User: The target is NADH dehydrogenase [ubiquinone] 1 alpha subcomplex assembly factor 3 from Pleomorphomonadaceae, possibly a single domain of it: MKLFGPRGRPLERREQHLPEQVPVDAYGNGGFRFGGMSHRGSILILPSGVHGWAAVTPADITADSLALVLDEAAGLDMLLVGTGNDLVPLKRDAADSLREHGVKHEAMSTGAAVRLFNVMLGERRRFAAALLAVD

The starting binder is a nanobody, numbered sequentially along its chain: QVQLVESGGGLVQAGGTLKLSCAASGSTYVFFYMAWYRQAPGKQRELVASIFDGGTTIYADSVKGRFTISKDNAENTLYLRMNSLKPEDTAVYYCKAIILTPDSVLEYWGQGTQVTVSS

Here is the predicted structure of the unmutated complex.
């Protein structure tokens, strides 16, 4: 759903749902539930909060699609990458971009990434998550 | 049933070295994530070092350059080599392991081993 600004052009819908990290309460059916809300599609969970993410498949995980992660790299010990139903290693350009910005990463299924992220958030670890939606 | 058993703790003088071990009792598992935590009296438990099954490691700033985490997947044993020990490293050290299943995160903790560093 797009909103319109004063000049009639679409406002960029804020893809940021919350101003901080929160646990992911549920996933599946193409989306995620967190912070009392639901999001259809993939998400990035960053120090700045939870953001919608345009990536749909592992092939969409690129340096460009991870730009917001790279922008917040200084605040991170680790990026957990949920690659869908199964672990798919990151493409070279994405992995190289993360390494070049000092961001360590681990790829795993989205379900594993959600569960591990929630554990690490509860332990106040500086983890981010990039989570492809799954059905 | 998975059980984590730590060993290698003890008393050591400042500047000394210890090697902690954490083994899964009686079975062989590949753990997705293993870590060492520590807790000094009156303080919150804190991460010391962690290692993922892919080999990625994370260290607390206070131990970088002095401690080394490693694992032996064949023996399902986690190690922590601690060099240049300081009195501030005195704590109970706990092993943690995570197994990921399709439906669950299975977290396991050891009983802890005391490390005491005398000045």
């Amino acid at each position: 759903m797009k909103l319109f600004g004063p000049r009639g052009r679409p406002l960029e819908r804020r893809e940021q749902h919350l101003p901080e990290q929160v646990p992911v309460d549920a996933y599946g059916n193409g989306g995620f539930r967190f912070g009392g809300m639901s999001h259809r599609g993939s998400i990035l969970i960053l120090p700045s909060g939870v953001h919608g993410w345009a990536a749909v498949t592992p092939a969409d995980i690129t340096a460009d699609s991870l730009a917001l992660v790279l922008d917040e790299a200084a605040g991170l010990d680790m990026l957990l990458v949920g690659t869908g139903n199964d672990l798919v290693p990151l493409k070279r350009d994405a992995a190289d971009s993360l390494r070049e910005h000092g961001v360590k990463h681990e790829a795993m299924s989205t379900g594993a990434a959600v569960r591990l992220f929630n554990v690490m958030l509860g332990e106040r670890r500086r983890f981010a998550a990039a989570l492809l939606a799954v059905d | 049933q998975v059980q984590l058993v730590e060993s290698g703790g003890g008393l050591v003088q400042a500047g000394g070295t210890l090697k902690l071990s954490c083994a899964a009792s009686g079975s062989t598992y590949v753990f997705f994530y293993m870590a060492w935590y520590r807790q000094a009296p009156g303080k919150q438990r804190e991460l010391v070092a962690s290692i993922f099954d892919g080999g990625t490691t994370i260290y607390a700033d206070s131990v970088k350059g002095r401690f080394t985490i490693s694992k032996d997947n064949a023996e399902n044993t986690l190690y922590l080599r601690m060099n240049s020990l300081k009195p501030e490293d005195t704590a109970v050290y706990y092993c943690k392991a995570i197994i990921l299943t399709p439906d669950s995160v299975l977290e396991y903790w050891g009983q802890g081993t005391q490390v005491t560093v005398s000045s």

What does the site look like?

Reply: All structures and outcomes here are computed predictions, and none comes from an assay. The target offers a helical face carrying A112, R115, L116, V119, M120 and E123, next to strands bearing M78, E106, M108 and F127, with D77, K104 and R125 in loops. The binder's CDR3 lies along the helical face, CDR2 covers the strands, and CDR1 reaches M108, L116 and M120. Binder Y37 and K96 make polar contacts with target E123.

User: What does Y29→R + P102→E + L106→Y do to the binder?

Reply: This mutant is expected to enhance affinity and becomes the parent sequence. In CDR3, P102 only grazes target R115, whereas E102 hydrogen-bonds to it through the backbone. Binder positions 29 and 106 have no lasting target contact before or after. Removing proline may free the loop to make that bond, but no mutation is tested alone.

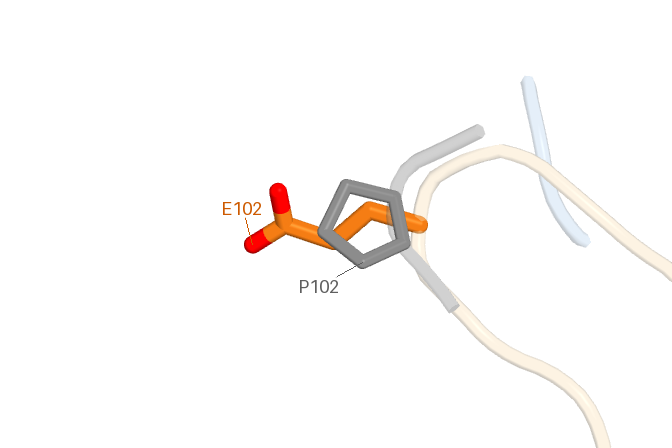
P102→E, with the old side chain gray and the new one orange; target residues, blue in these close-ups, are too distant to appear here. Each close-up shows one of several predicted models, with close polar atoms joined by dashes; the text counts only contacts that most of the models share.

User: What about I58→V + L100→F + D103→Y?

Reply: A large reduction in affinity is expected. In CDR2, I58 rests against target D77, M78 and F127, while the shorter valine leaves F127 and only skims D77, M78 and R125. The new CDR3 aromatics add no contacts, and binder Y33 and Y37 lose their hydrogen bonds to target R125. Looser hydrophobic packing may contribute.

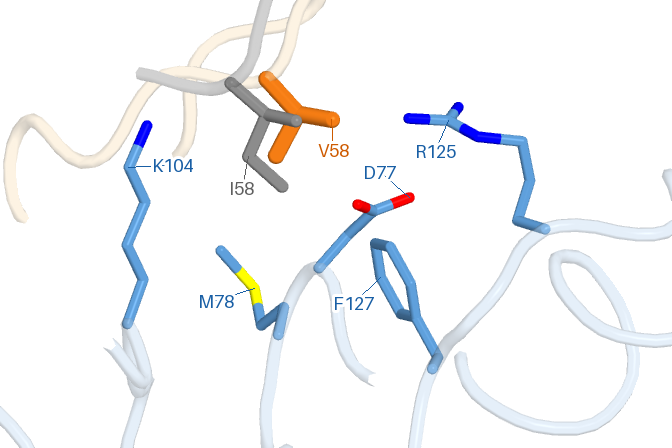
I58→V with target D77, M78, K104, R125 and F127.

User: And Y33→F + I98→N + V105→I?

Reply: These are expected to reduce affinity sharply, and the mutant cannot be placed reliably on the target. In the parent sequence, Y33 meets target M120 and R125, V105 meets R115, and I98 lies lightly over L116, V119 and M120. A polar asparagine may suit that greasy patch poorly, but there are no new contacts to judge by.

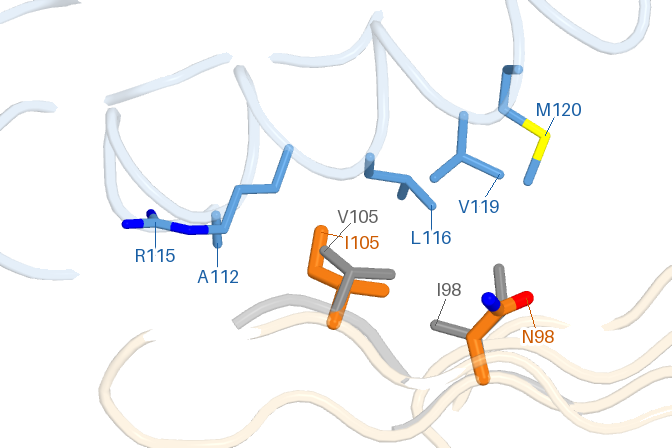
V105→I and I98→N laid onto the parent's pose, with target A112, R115, L116, V119 and M120.

User: How does I58→V + L100→A + E102→R fare?

Reply: Expected affinity is about unchanged, so the parent sequence stays. The binder shifts: V58 moves to target R125, A100 meets L116, and R102 reaches L87 and hydrogen-bonds to S109. Binder F32 takes over target M78 and F127, which may compensate for the contacts that position 58 gives up.

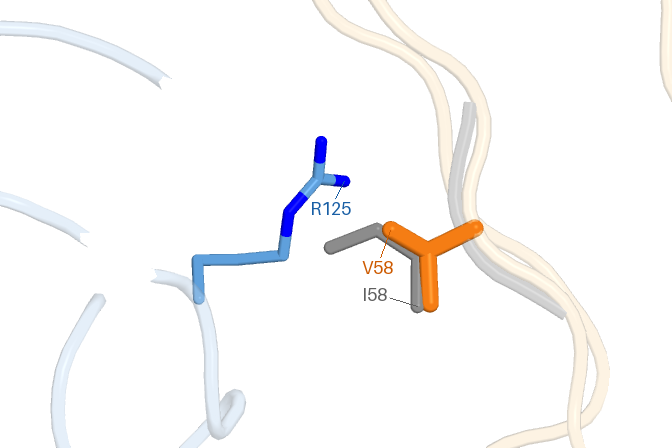
I58→V with target R125, the old binder laid onto the new pose.

User: What does Y33→F do alone?

Reply: It is expected to reduce affinity and is not kept. This CDR1 ring still sits against target M120, but without its hydroxyl it cannot hydrogen-bond to R125. That lost bond is the likely cost.

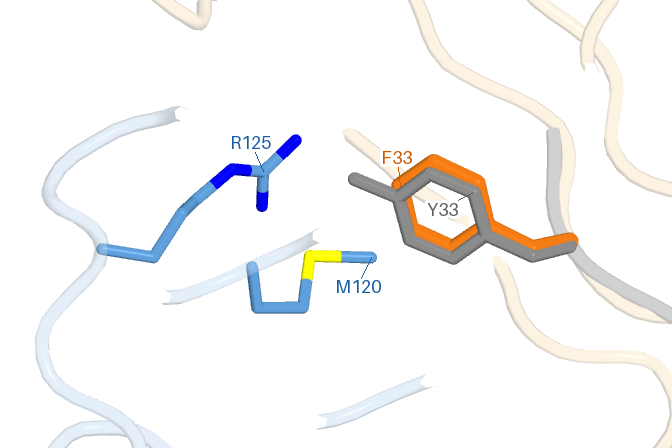
Y33→F with target M120 and R125.

User: And Y33→F + D53→L + E107→Q?

Reply: Together they are expected to enhance affinity, and all three enter the parent sequence. F33 again lacks the R125 bond. In CDR3, Q107 keeps the contact with target V119 while removing a negative charge near E123. In CDR2, D53 has no stable contact, whereas L53 brushes target E106. Binder G54 now bonds through its backbone to E106, T56 bonds to the target's H105 backbone, and F52 reaches L116, although the D103 bond to R115 goes.

Since Y33→F alone is unfavorable, the gain probably comes from one or both of the other mutations, each of which removes an acid from around an acidic part of the target.

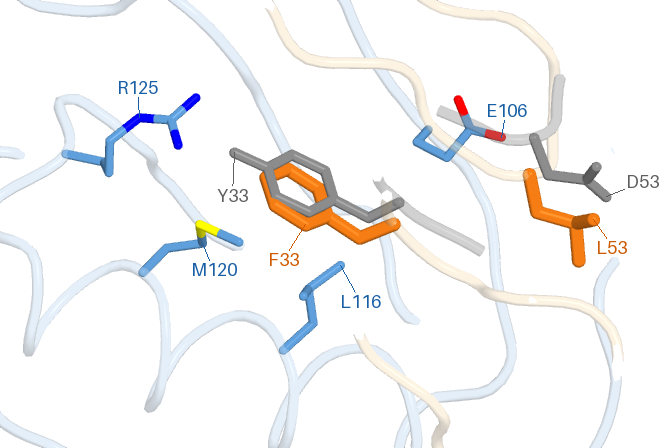
Y33→F and D53→L with target E106, L116, M120 and R125.

User: What happens with G54→E + L100→M + D103→N?

Reply: Affinity is expected to fall steeply. E54 gives up glycine's backbone bond to target E106 and puts a like charge beside it. Binder F52 also loses target L116, and T56 loses its bond to H105. M100 and N103 keep much the same contacts as their predecessors, so repulsion at CDR2 is a plausible cause.

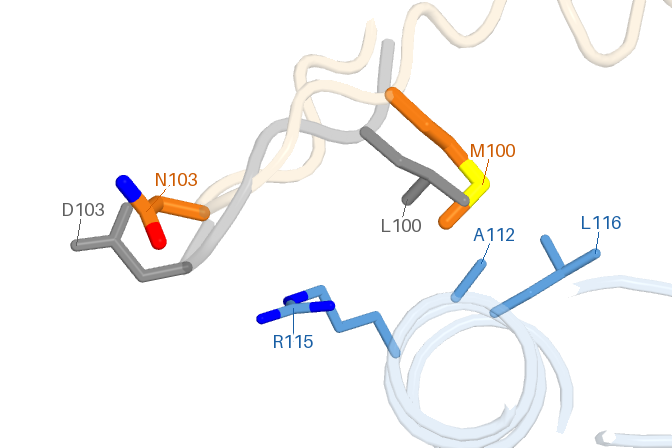
L100→M and D103→N with target A112, R115 and L116.

User: What about L100→I?

Reply: This mutation is expected to enhance affinity and joins the parent sequence. Leucine contacts only target A112, while isoleucine nestles against A112, R115 and L116, and binder F32 gains A112 too. Branching closer to the backbone seems to fit this helical surface better, enough to outweigh lost hydrogen bonds from binder Y37 to R125 and T101 to R115.

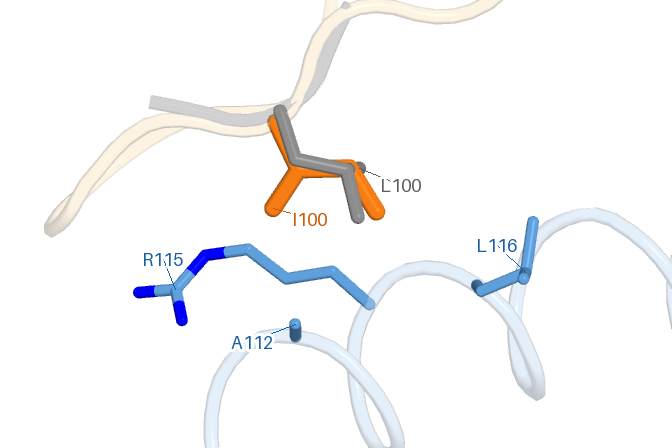
L100→I with target A112, R115 and L116.

User: And F33→N + G54→D + I58→V?

Reply: The mutant is expected to have much lower affinity. The pose moves, with N33 bonding to target E123, D54 forming salt bridges with K104 and R125, and V58 lying against R124 and R125. Meanwhile, binder F52 leaves target M78 and E106. The new polar contacts apparently cannot replace the original seating of CDR2.

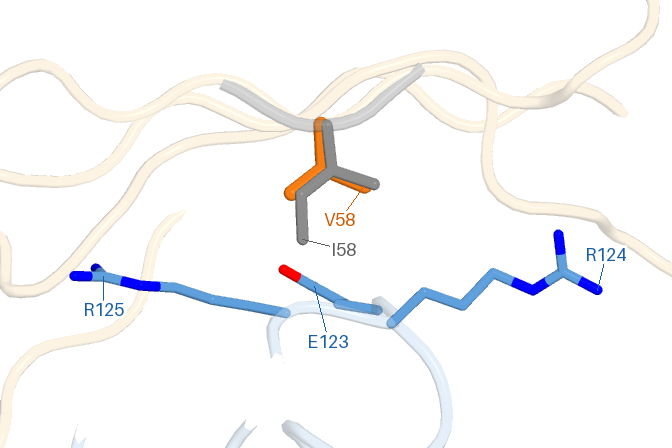
I58→V with target E123, R124 and R125, the old binder laid onto the new pose.

User: How about L53→I + E102→M + Q107→I?

Reply: Little change in affinity is expected, and the parent sequence stands. I53 still brushes target E106, M102 keeps the backbone bond to R115, and I107 still meets V119. These positions seem tolerant, which makes sense at 102 because a backbone bond does not need glutamate's charge.

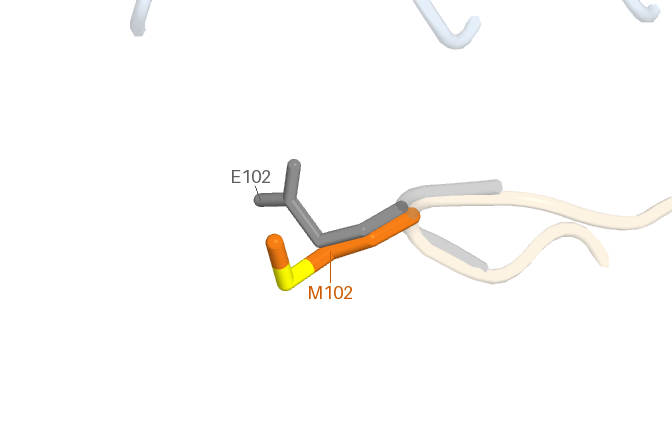
E102→M, with no target residue near enough to draw.

User: What does G54→N + I58→L + I100→Q give?

Reply: It is expected to reduce affinity greatly, and no dependable binding arrangement emerges. The mutations alter the binder's links to target E106, to M78 and F127, and to A112, R115 and L116. Their separate effects cannot be told apart.

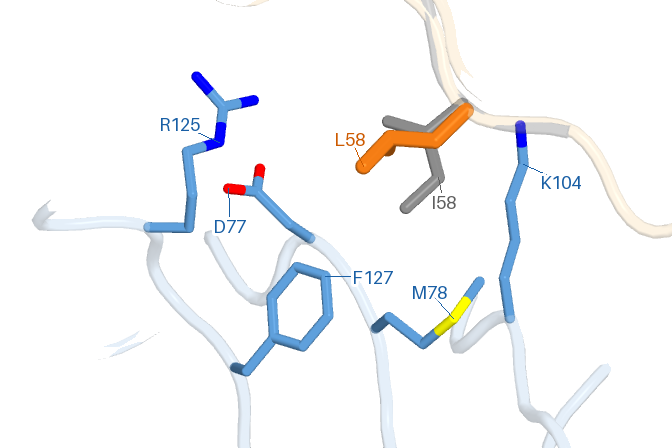
I58→L with target D77, M78, K104, R125 and F127.

User: And F33→M + G54→S + I58→E?

Reply: A large drop in affinity is expected. M33 keeps target M120, and S54 hydrogen-bonds to E106. E58, however, loses F127 and brings its charge next to target D77, while binder T56 loses M78 and the H105 bond. An acid probably fits poorly between a hydrophobic patch and another acid.

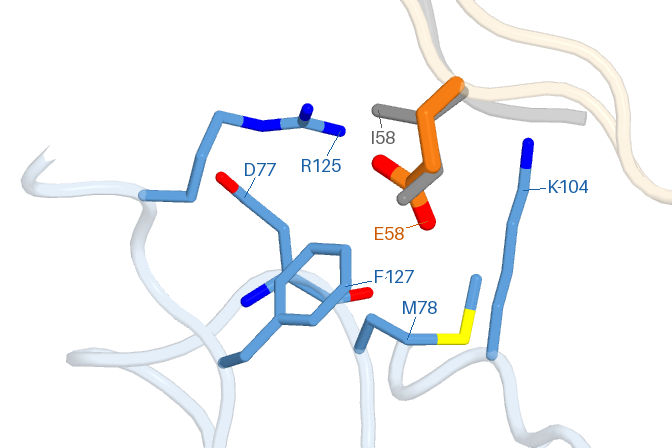
I58→E with target D77, M78, K104, R125 and F127.

User: What about F33→W + I98→Y + D103→E?

Reply: This combination is expected to reduce affinity substantially. W33 stays on target M120, and E103 remains only loosely in touch with R115. Y98 makes firmer contact with V119 and M120 and bonds to E123, but binder G54 loses its E106 bond and Q107 loses V119. The larger rings may disturb the fit, though the contacts do not clearly explain so large a loss.

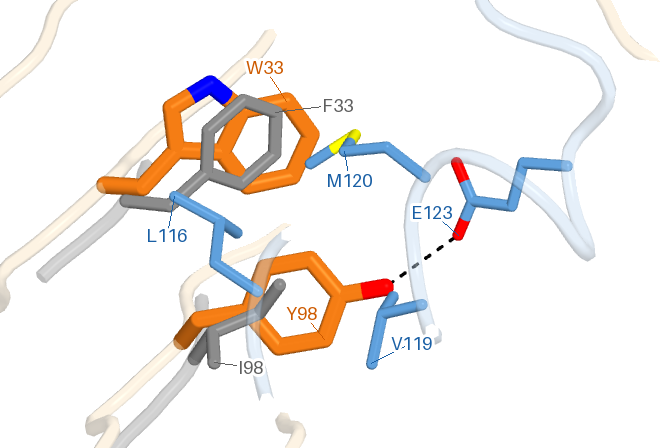
I98→Y and F33→W with target L116, V119, M120 and E123.

User: How does F32→Y + F52→A + I98→V do?

Reply: Lower affinity is expected. Y32 keeps target A112, and V98 retains only a light touch on L116. Binder F52 spans target M78, E106, L116 and F127, whereas alanine reaches just E106. Losing that ring's hydrophobic cover is a likely contributor.

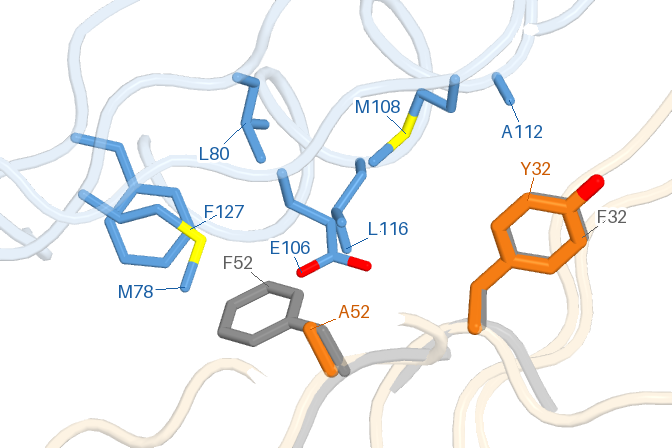
F52→A and F32→Y with target M78, L80, E106, M108, A112, L116 and F127.

User: And I98→P?

Reply: On its own, it is expected to reduce affinity severely. The light contacts with target L116, V119 and M120 disappear, binder Q107 loses V119, and Y37 no longer leans on E123. Regained hydrogen bonds to R125 and R115 do not compensate. Proline restricts the backbone and lacks an amide hydrogen, so it may distort the base of CDR3.

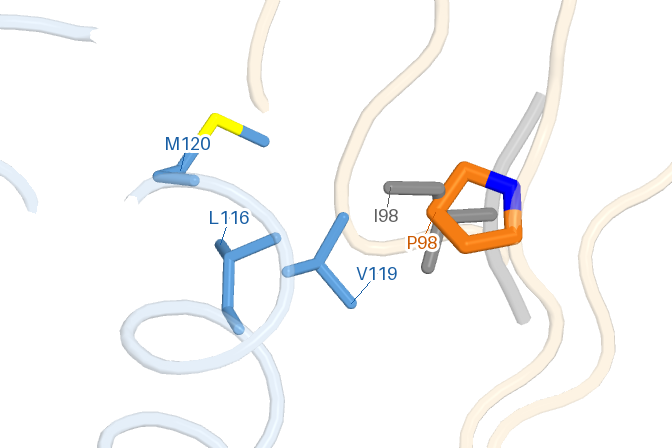
I98→P with target L116, V119 and M120.

User: Which design comes out best overall?

Reply: The one carrying Y29→R + Y33→F + D53→L + L100→I + P102→E + L106→Y + E107→Q. It is expected to have far higher affinity than the start, and its interface is predicted with confidence.

Its sequence is: QVQLVESGGGLVQAGGTLKLSCAASGSTRVFFFMAWYRQAPGKQRELVASIFLGGTTIYADSVKGRFTISKDNAENTLYLRMNSLKPEDTAVYYCKAIIITEDSVYQYWGQGTQVTVSS

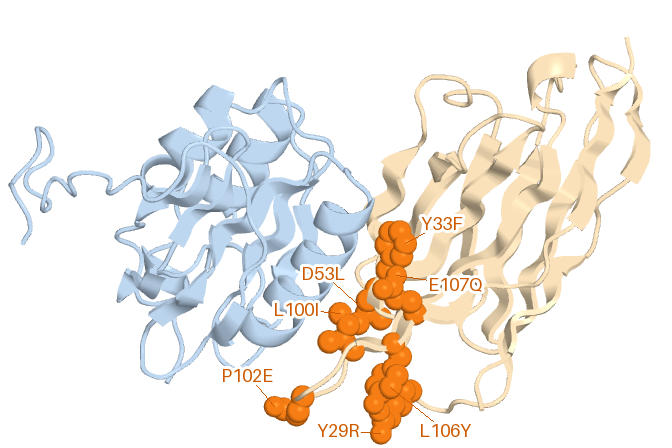
The final complex, with the target pale blue, the binder pale orange and the side chains that differ from the start as orange spheres.

User: So what does this target want from a binder?

Reply: The predictions favor hydrophobic cover of both the strands and the helical face. In CDR2, that means an aromatic F52 and an isoleucine at 58 over target M78 and F127, with G54, T56 and T57 hydrogen-bonding along K104 to E106. Every mutant replacing G54 fares much worse, though each carries other mutations too.

On the helical face, they favor binder I100 against target A112, R115 and L116, an aromatic at 33 on M120, and I98 despite its light contacts. At 33, tyrosine beats phenylalanine in the only direct comparison. Binder Y37 and K96, never varied, supply polar partners for target E123, while binder positions 53, 102 and 107 accept some variety.

The predictions argue against proline at 98, against shrinking F52, and against acids facing target D77, E106 or E123. They also caution against trading a well-seated hydrophobic surface for extra hydrogen bonds or salt bridges.